Biochemist: The target is a WGR domain-containing protein from Paenibacillaceae, possibly just one domain of it.

Target sequence: MMKMYNSINDLLHYWEVWYAEDSKKFHIHFGIVGDTGVHQTHAKKTGTNTKKFMEELAIEKSREGYQFLEEEALTGVMIQYKIDEGNNVEEDLKKRGRVESLMNECLGWTGNGHCDGGDYGSGTMNIFCFVVDVEIAIKTIVKELEKNNLLISCTVAYLNSEEDYISAYPKEGDIVGIF

Starting minibinder, 94 residues: MTEEELEAGAAVFEIALSLRDKGKSDEEIVSEVSAALRKLKTATERGIAYGKMKQYGFEQDLIDRIAAELVKAGFYIRFRNPDKTLKDPNSTYQ

Co-folded model of the target and the binder:
């Protein structure tokens, strides 16, 4: 997969390409970060080198002003749930997997980022994401969690430049533990 | 991640793979693998084992049952997404 960004008229644009081995198709997805944009599919022609084909597309996008971003340019976002006494551990772990999947989908299809995974223990369950635009990501995340009834006892926080987590939802949310 | 952590996590994954190849029950896999995970030193090592199990087609429900035994024993667990760019191309997100 290749993912590139371009700031056009003070709006951040994304463009991405990947090859789906199971369907033998290239996928192209592009738009403005935070929007679902346009998704295209193209069948692979026999004898195509998939990596070289995608690299050639990326060179064309680079000439348009699109750039790759290093992982260090992404901002960490954490979704934290407190573990209550009496919680069923297996149900919590299923919730973790569900939240991880939802975050990867909503951030991926709005061109903003991905979910890196999660953890469980010491009184909290955390889901970790990395995004290019924090303000847009918080809105996307909160909306998706609310839609799925997953906001109860939830804190959504971002990692600031001093590597401290700051609660974005709720604004005065209690953040617990070391991350 | 260190070479030692990778080796330790991979060794527990190999136990899980061997038990599945021998046709052991899910209950026996949960029991044996959770016991082996408890002997590891770090959550990183355990995370490597979970990630390899997922990569090699172990059901997430089975992996979660193993992890639940660790949580009940007081262990912190960490899961990693092995494909950070994976999203469902047939998704109807929105």
């Amino acid at each position: 997969m290749m993912k590139m960004y371009n700031s056009i008229n003070d709006l951040l644009h994304y463009w991405e390409v990947w090859y789906a081995e199971d369907s033998k198709k290239f996928h192209i997805h592009f738009g403005i970060v935070g929007d679902t944009g346009v998704h295209q599919t193209h069948a692979k022609k026999t004898g195509t080198n998939t990596k070289k084909f995608m690299e050639e597309l990326a060179i064309e996008k680079s000439r348009e002003g699109y750039q790759f971003l290093e992982e260090e340019a992404l901002t960490g976002v954490m979704i934290q749930y407190k573990i209550d006494e009496g919680n069923n551990v297996e149900e919590d772990l299923k919730k973790r997997g569900r939240v991880e999947s939802l975050m990867n989908e909503c951030l991926g299809w709005t061109g903003n980022g991905h979910c890196d995974g999660g953890d469980y223990g010491s009184g909290t369950m955390n889901i970790f994401c990395f995004v290019v635009d924090v303000e847009i990501a918080i809105k996307t995340i909160v909306k998706e969690l609310e839609k799925n009834n997953l906001l109860i006892s939830c804190t959504v926080a971002y990692l600031n430049s001093e590597e401290d987590y700051i609660s974005a939802y709720p604004k005065e949310g209690d953040i617990v533990g070391i991350f | 991640m260190t070479e030692e952590e990778l080796e330790a996590g991979a060794a527990v994954f190999e136990i899980a793979l061997s038990l599945r190849d021998k046709g052991k029950s899910d209950e026996e896999i949960v029991s044996e693998v959770s016991a082996a995970l408890r002997k590891l030193k770090t959550a990183t090592e355990r995370g490597i084992a979970y990630g390899k199990m997922k990569q090699y087609g172990f059901e997430q429900d089975l992996i979660d049952r193993i992890a639940a035994e660790l949580v009940k024993a007081g262990f912190y667990i960490r899961f990693r997404n092995p494909d950070k760019t994976l999203k469902d191309p047939n998704s109807t997100y929105q």

Where is the site?

Structural biologist: It centres on a helical face carrying target V89, E90, L93 and R96, beside a strand running from C115 to G121. All structures and binding effects here are computed, not measured.

Biochemist: Binder D64, in helix 4, touches target L93 and forms a salt bridge with R96. Does D64A make the binder stick better?

Structural biologist: Yes, predicted binding improves greatly, and this mutant becomes the template, the design we build on. A64 rests against target L93 and K94, and binder K54 gains a salt bridge to target E100, though binder R78 loses contacts. A small, uncharged residue probably lets the helix settle better.

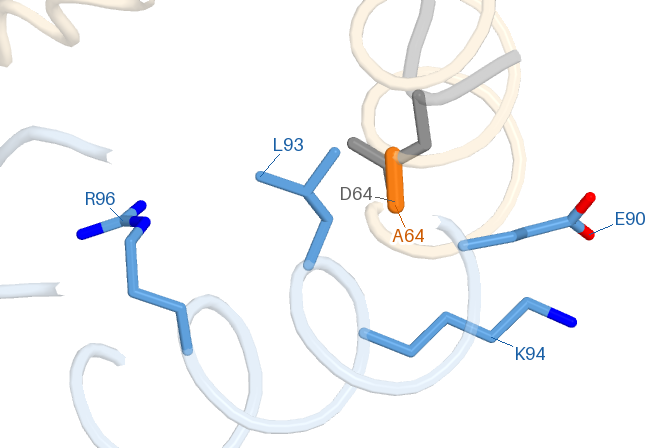
D64A beside target L93, K94 and R96, with the old side chain gray, the new one orange and target residues blue. Only one of the repeated predictions is pictured each time, with dashes for its possible hydrogen bonds; the text follows the consensus of the predictions, so the two can differ.

Biochemist: With K54 pairing with target E100 and A64 against L93 and K94, what would you anticipate from K54R plus A64V?

Structural biologist: A predicted decline, so the template stays. R54 keeps the bridge and V64 adds target E90, but binder Q60, D61 and R65 lose their contacts. Valine may prop the helix away, although neither mutation is isolated.

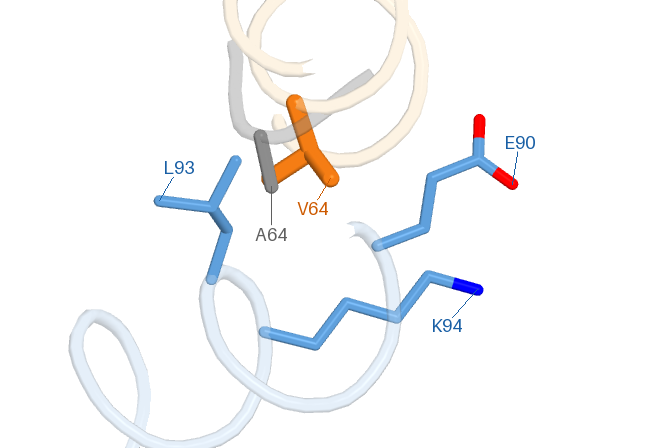
A64V with target E90, L93 and K94.

Biochemist: Binder I77 shares a backbone hydrogen bond with target Y120. Loop residue K87 pairs with target E16 and touches W18, G108 and W109. Do I77V and K87L hurt or help?

Structural biologist: They help in the prediction, and both enter the template. V77 keeps the backbone bond, while L87 loses the salt bridge but retains the other contacts. Leucine may suit the tryptophans, but either mutation could be responsible.

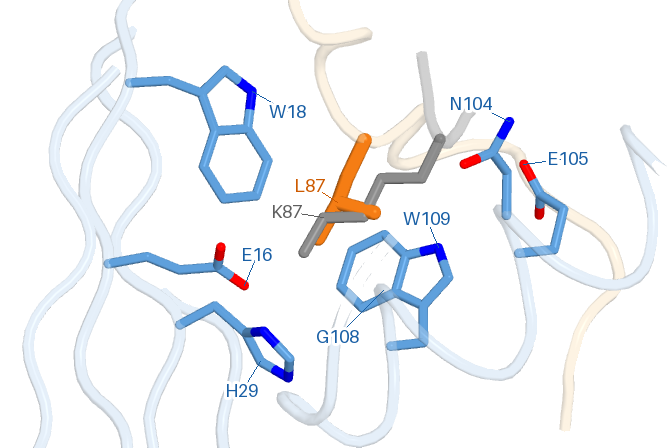
K87L with target E16, W18, G108 and W109.

Biochemist: Strand residue R80 grazes target D116 and G117, and loop residue T92 grazes target E105. Does R80Q with T92K improve binding?

Structural biologist: No, predicted binding stays roughly where it was, so the template stands. Q80 remains peripheral and K92 finds no lasting partner, suggesting that neither contributes much.

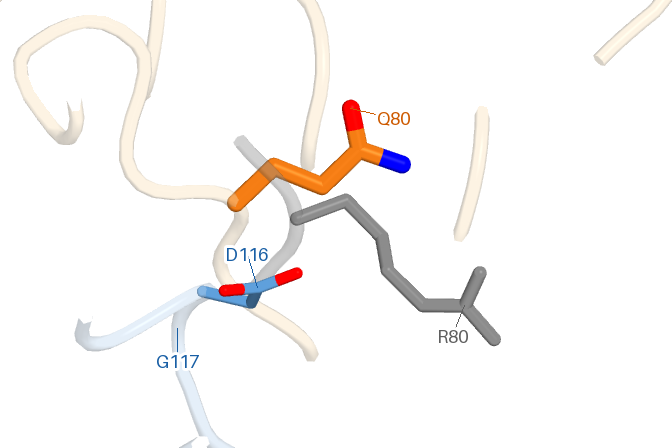
R80Q with target D116 and G117.

Biochemist: On the binder's strand, R78 skims target G118 and D119, as R80 does D116 and G117. What would you expect from R78Q with R80Y?

Structural biologist: A computed improvement, and both join the template. The new residues still make only glancing contact, while binder K84 gains a salt bridge to target D116 and binder A68 reaches target V89. The benefit may be indirect, and neither mutation can take sole credit.

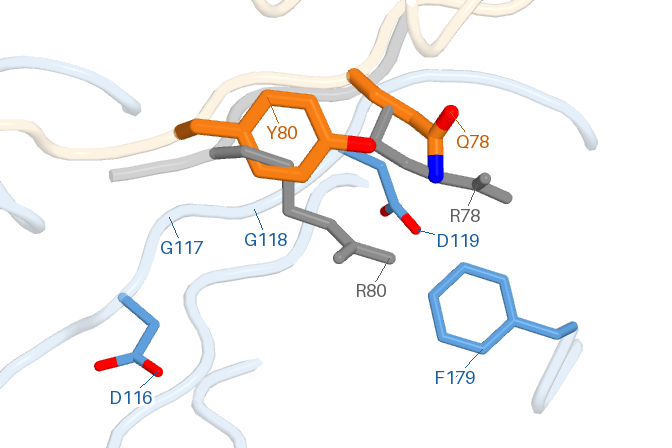
R78Q and R80Y with target D116, G117, G118, D119 and F179.

Biochemist: K54, in helix 3, pairs with target E100, and A68, in helix 4, meets target V89 and E90. Does K54M with A68I hurt or help?

Structural biologist: It hurts predicted binding badly, and the template stays. No reliable bound arrangement emerges. Losing the charge pair or crowding the helix with a branched residue could be responsible.

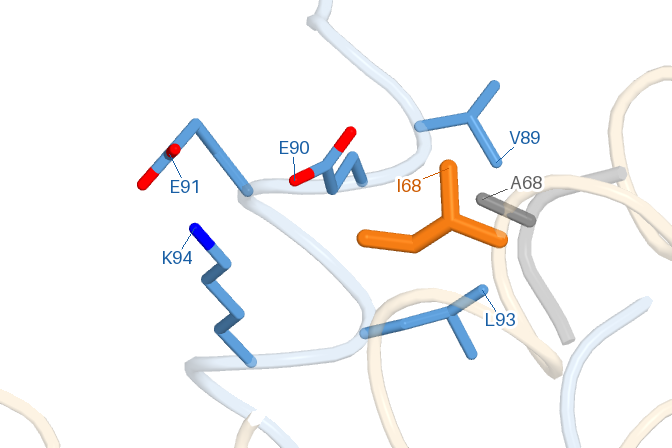
A68I laid onto the template's pose, near target V89, E90 and L93.

Biochemist: In the binder's tail, L87 now only brushes target M1, while Y93 lies against target W109. Do L87W and Y93S tighten binding?

Structural biologist: No, modelled binding worsens, so neither is kept. The pose shifts, with W87 spreading over target M1, N104, G108, W109 and H114, and S93 lacking a steady partner. Binder N81 loses its hydrogen bond to target C115, and K84 its salt bridge. Those losses may outweigh the new packing.

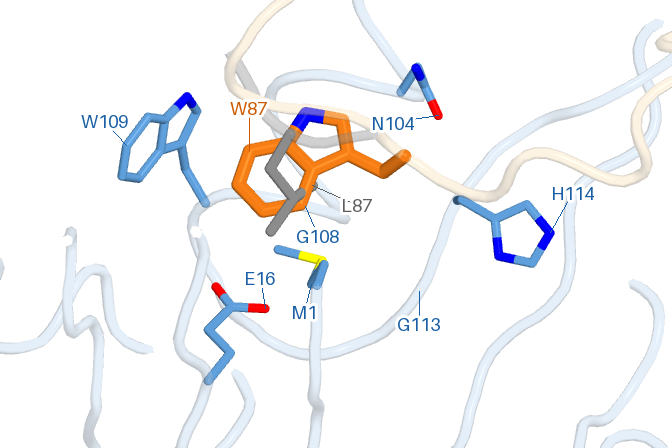
L87W near target M1, W109 and H114, with the old binder laid onto the new pose.

Biochemist: Tail residue D88 has no stable partner, and S91 hydrogen-bonds to target E105. What do you anticipate from D88Y plus S91K?

Structural biologist: A decline in computed binding, leaving the template unchanged. Y88 meets target N104, E105, G108 and W109, and K91 pairs with target E16. But the binder shifts, and its N81 and Y93 lose contacts, so the tail seems to make a poor trade.

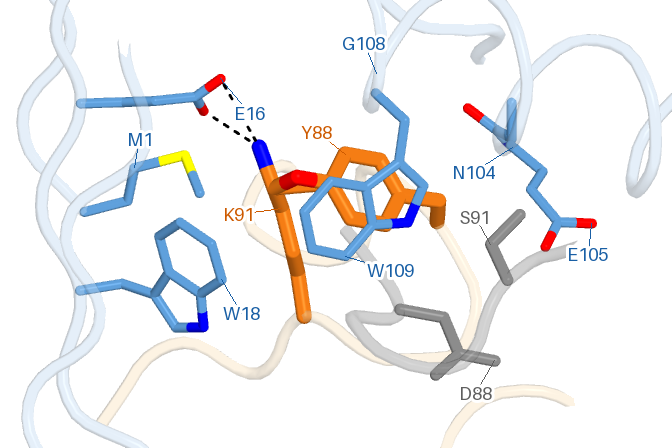
D88Y and S91K near target E16, E105 and W109, with the old binder laid onto the new pose.

Biochemist: Binder A68 sits against target V89 and E90. Say whether A68L hurts or helps.

Structural biologist: Neither, by prediction, so alanine stays. Leucine touches the same residues. There is apparently room for some bulk here, but no reward for it.

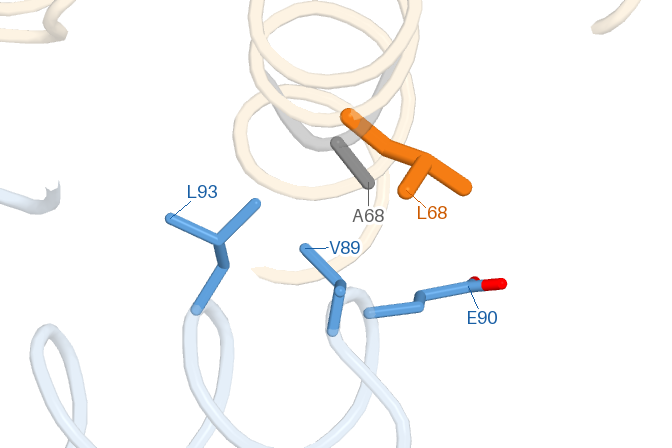
A68L with target V89, E90 and L93.

Biochemist: Binder V77 and F79 form backbone hydrogen bonds with target Y120 and G118, respectively, and the F79 ring lies against target L93 and R96. Do V77A and F79R strengthen binding?

Structural biologist: No, predicted binding is far worse, and both are dropped. The mutant has no dependable placement. Arginine would plausibly be repelled by target R96, and alanine favors strands less than valine, but the effects cannot be separated.

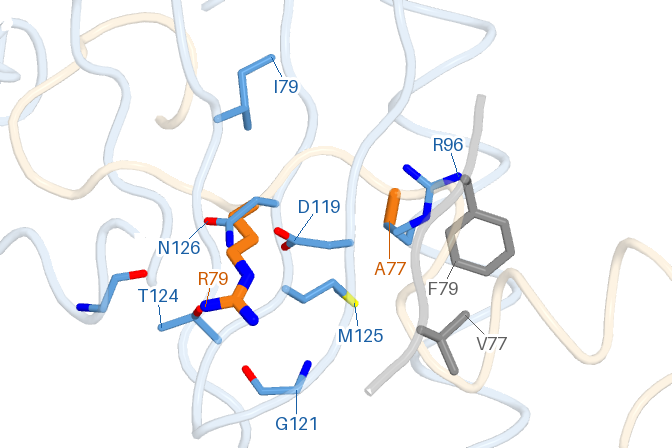
F79R and V77A laid onto the template's pose, near target R96, D119 and G121.

Biochemist: Loop residue Y76 hydrogen-bonds to target D119 and touches Y120, G121 and F179. With binder F79 against target L93 and R96, what should Y76R plus F79Y do?

Structural biologist: A steep decline is predicted, so the template holds. Y79 keeps the contacts of phenylalanine, whereas R76 merely grazes target Y120 and F179. That points toward the loss of Y76, though the added hydroxyl at 79 could also cost something.

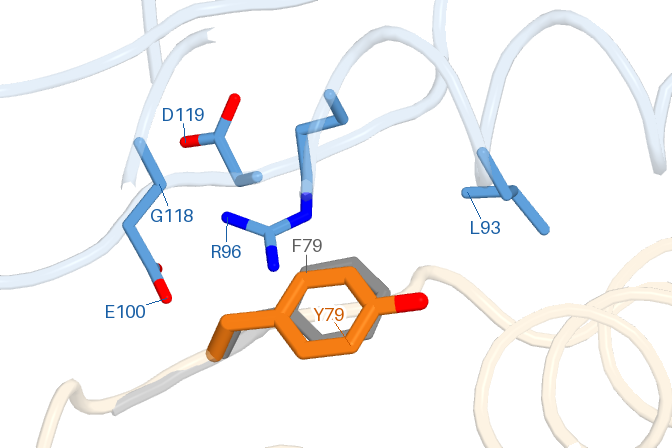
F79Y with target L93, R96 and G118.

Biochemist: Binder D88 has no lasting target contact. Does D88L hurt or help?

Structural biologist: It hurts in the model, so aspartate stays. L88 reaches target M1 and W18, but binder N81 loses its bond to the target's C115 backbone. The new hydrophobic contact may tug the loop out of place.

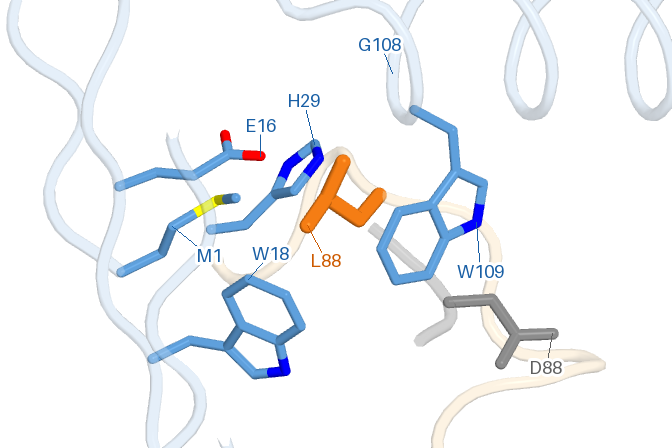
D88L near target M1 and W18, with the old binder laid onto the new pose.

Biochemist: Binder F79 contacts target L93, R96 and G118. Does F79V alone give a better grip?

Structural biologist: No, expected binding weakens, and phenylalanine stays. V79 keeps the backbone bond and touches target R96, but loses the packing against L93 and G118. Valine is probably too short to replace the ring.

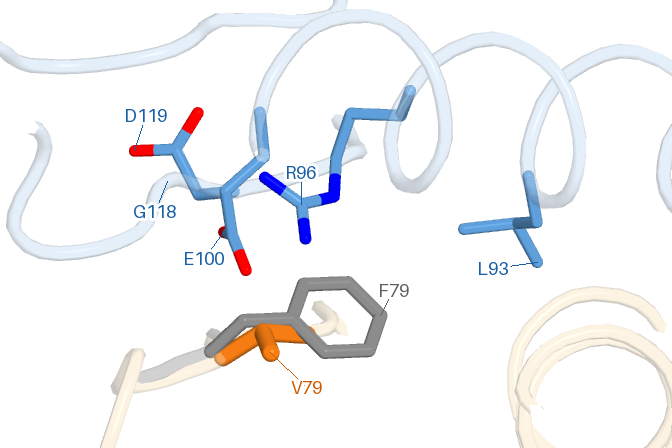
F79V with target L93, R96 and G118.

Biochemist: Binder V77 bonds to target Y120 through its backbone, and D88 lacks a steady partner. What would you anticipate from V77M with D88N?

Structural biologist: A large predicted decline, so neither is carried forward. M77 keeps the bond and N88 remains unengaged. The contacts don't explain this drop.

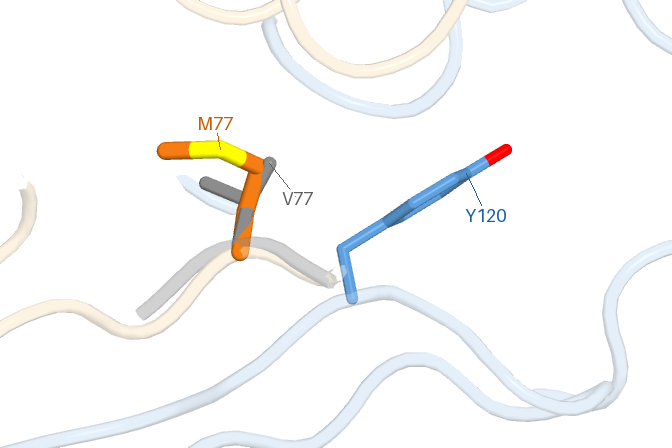
V77M with target Y120.

Biochemist: A67, in helix 4, lightly touches target L93. Say whether A67L hurts or helps.

Structural biologist: It hurts computed binding severely, and the template stays. L67 still only brushes L93, while the pose shifts and binder N81 loses its bond to target C115. The larger side chain may disturb how the helix sits.

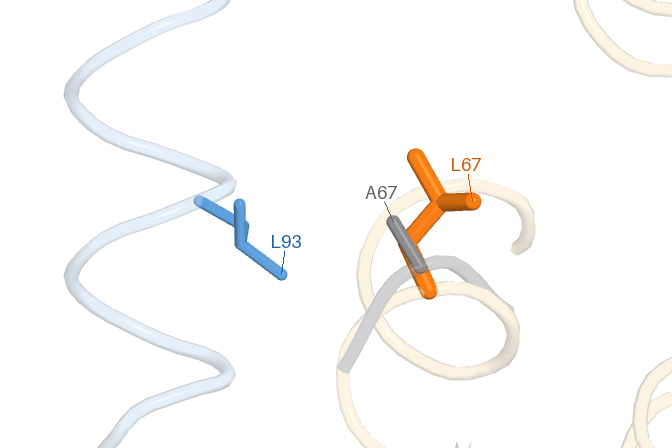
A67L with target L93.

Biochemist: Which design comes out best?

Structural biologist: The template carrying D64A, I77V, R78Q, R80Y and K87L. It is predicted to bind far better than the start, with a confidently modelled interface.

Its sequence: MTEEELEAGAAVFEIALSLRDKGKSDEEIVSEVSAALRKLKTATERGIAYGKMKQYGFEQDLIARIAAELVKAGFYVQFYNPDKTLLDPNSTYQ

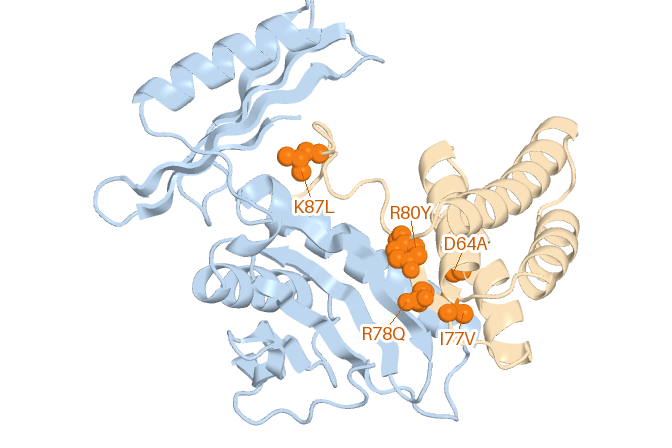
The final complex, with the target pale blue, the binder pale orange and side chains that differ from the start as orange spheres.

Biochemist: So what does this target want from a binder?

Structural biologist: The predictions favor a helix lying close against target L93, with alanine at binder positions 64 and 67. Position 68 accepts alanine or leucine, and K54 offers a positive charge to target E100.

They also favor a short strand whose V77 and F79 pair with the target's backbone at Y120 and G118. Phenylalanine at 79 covers target L93 and R96, and tyrosine at 76 engages target D119. Glutamine and tyrosine together do better than arginines at 78 and 80, despite the target's nearby aspartates, and leucine at 87 is favored in combination with V77.

They argue against enlarging 67, shrinking 79, or adding tail contacts that cost binder N81 its hydrogen bond to target C115. In these models, more contact in the tail does not make up for disturbing the central interface.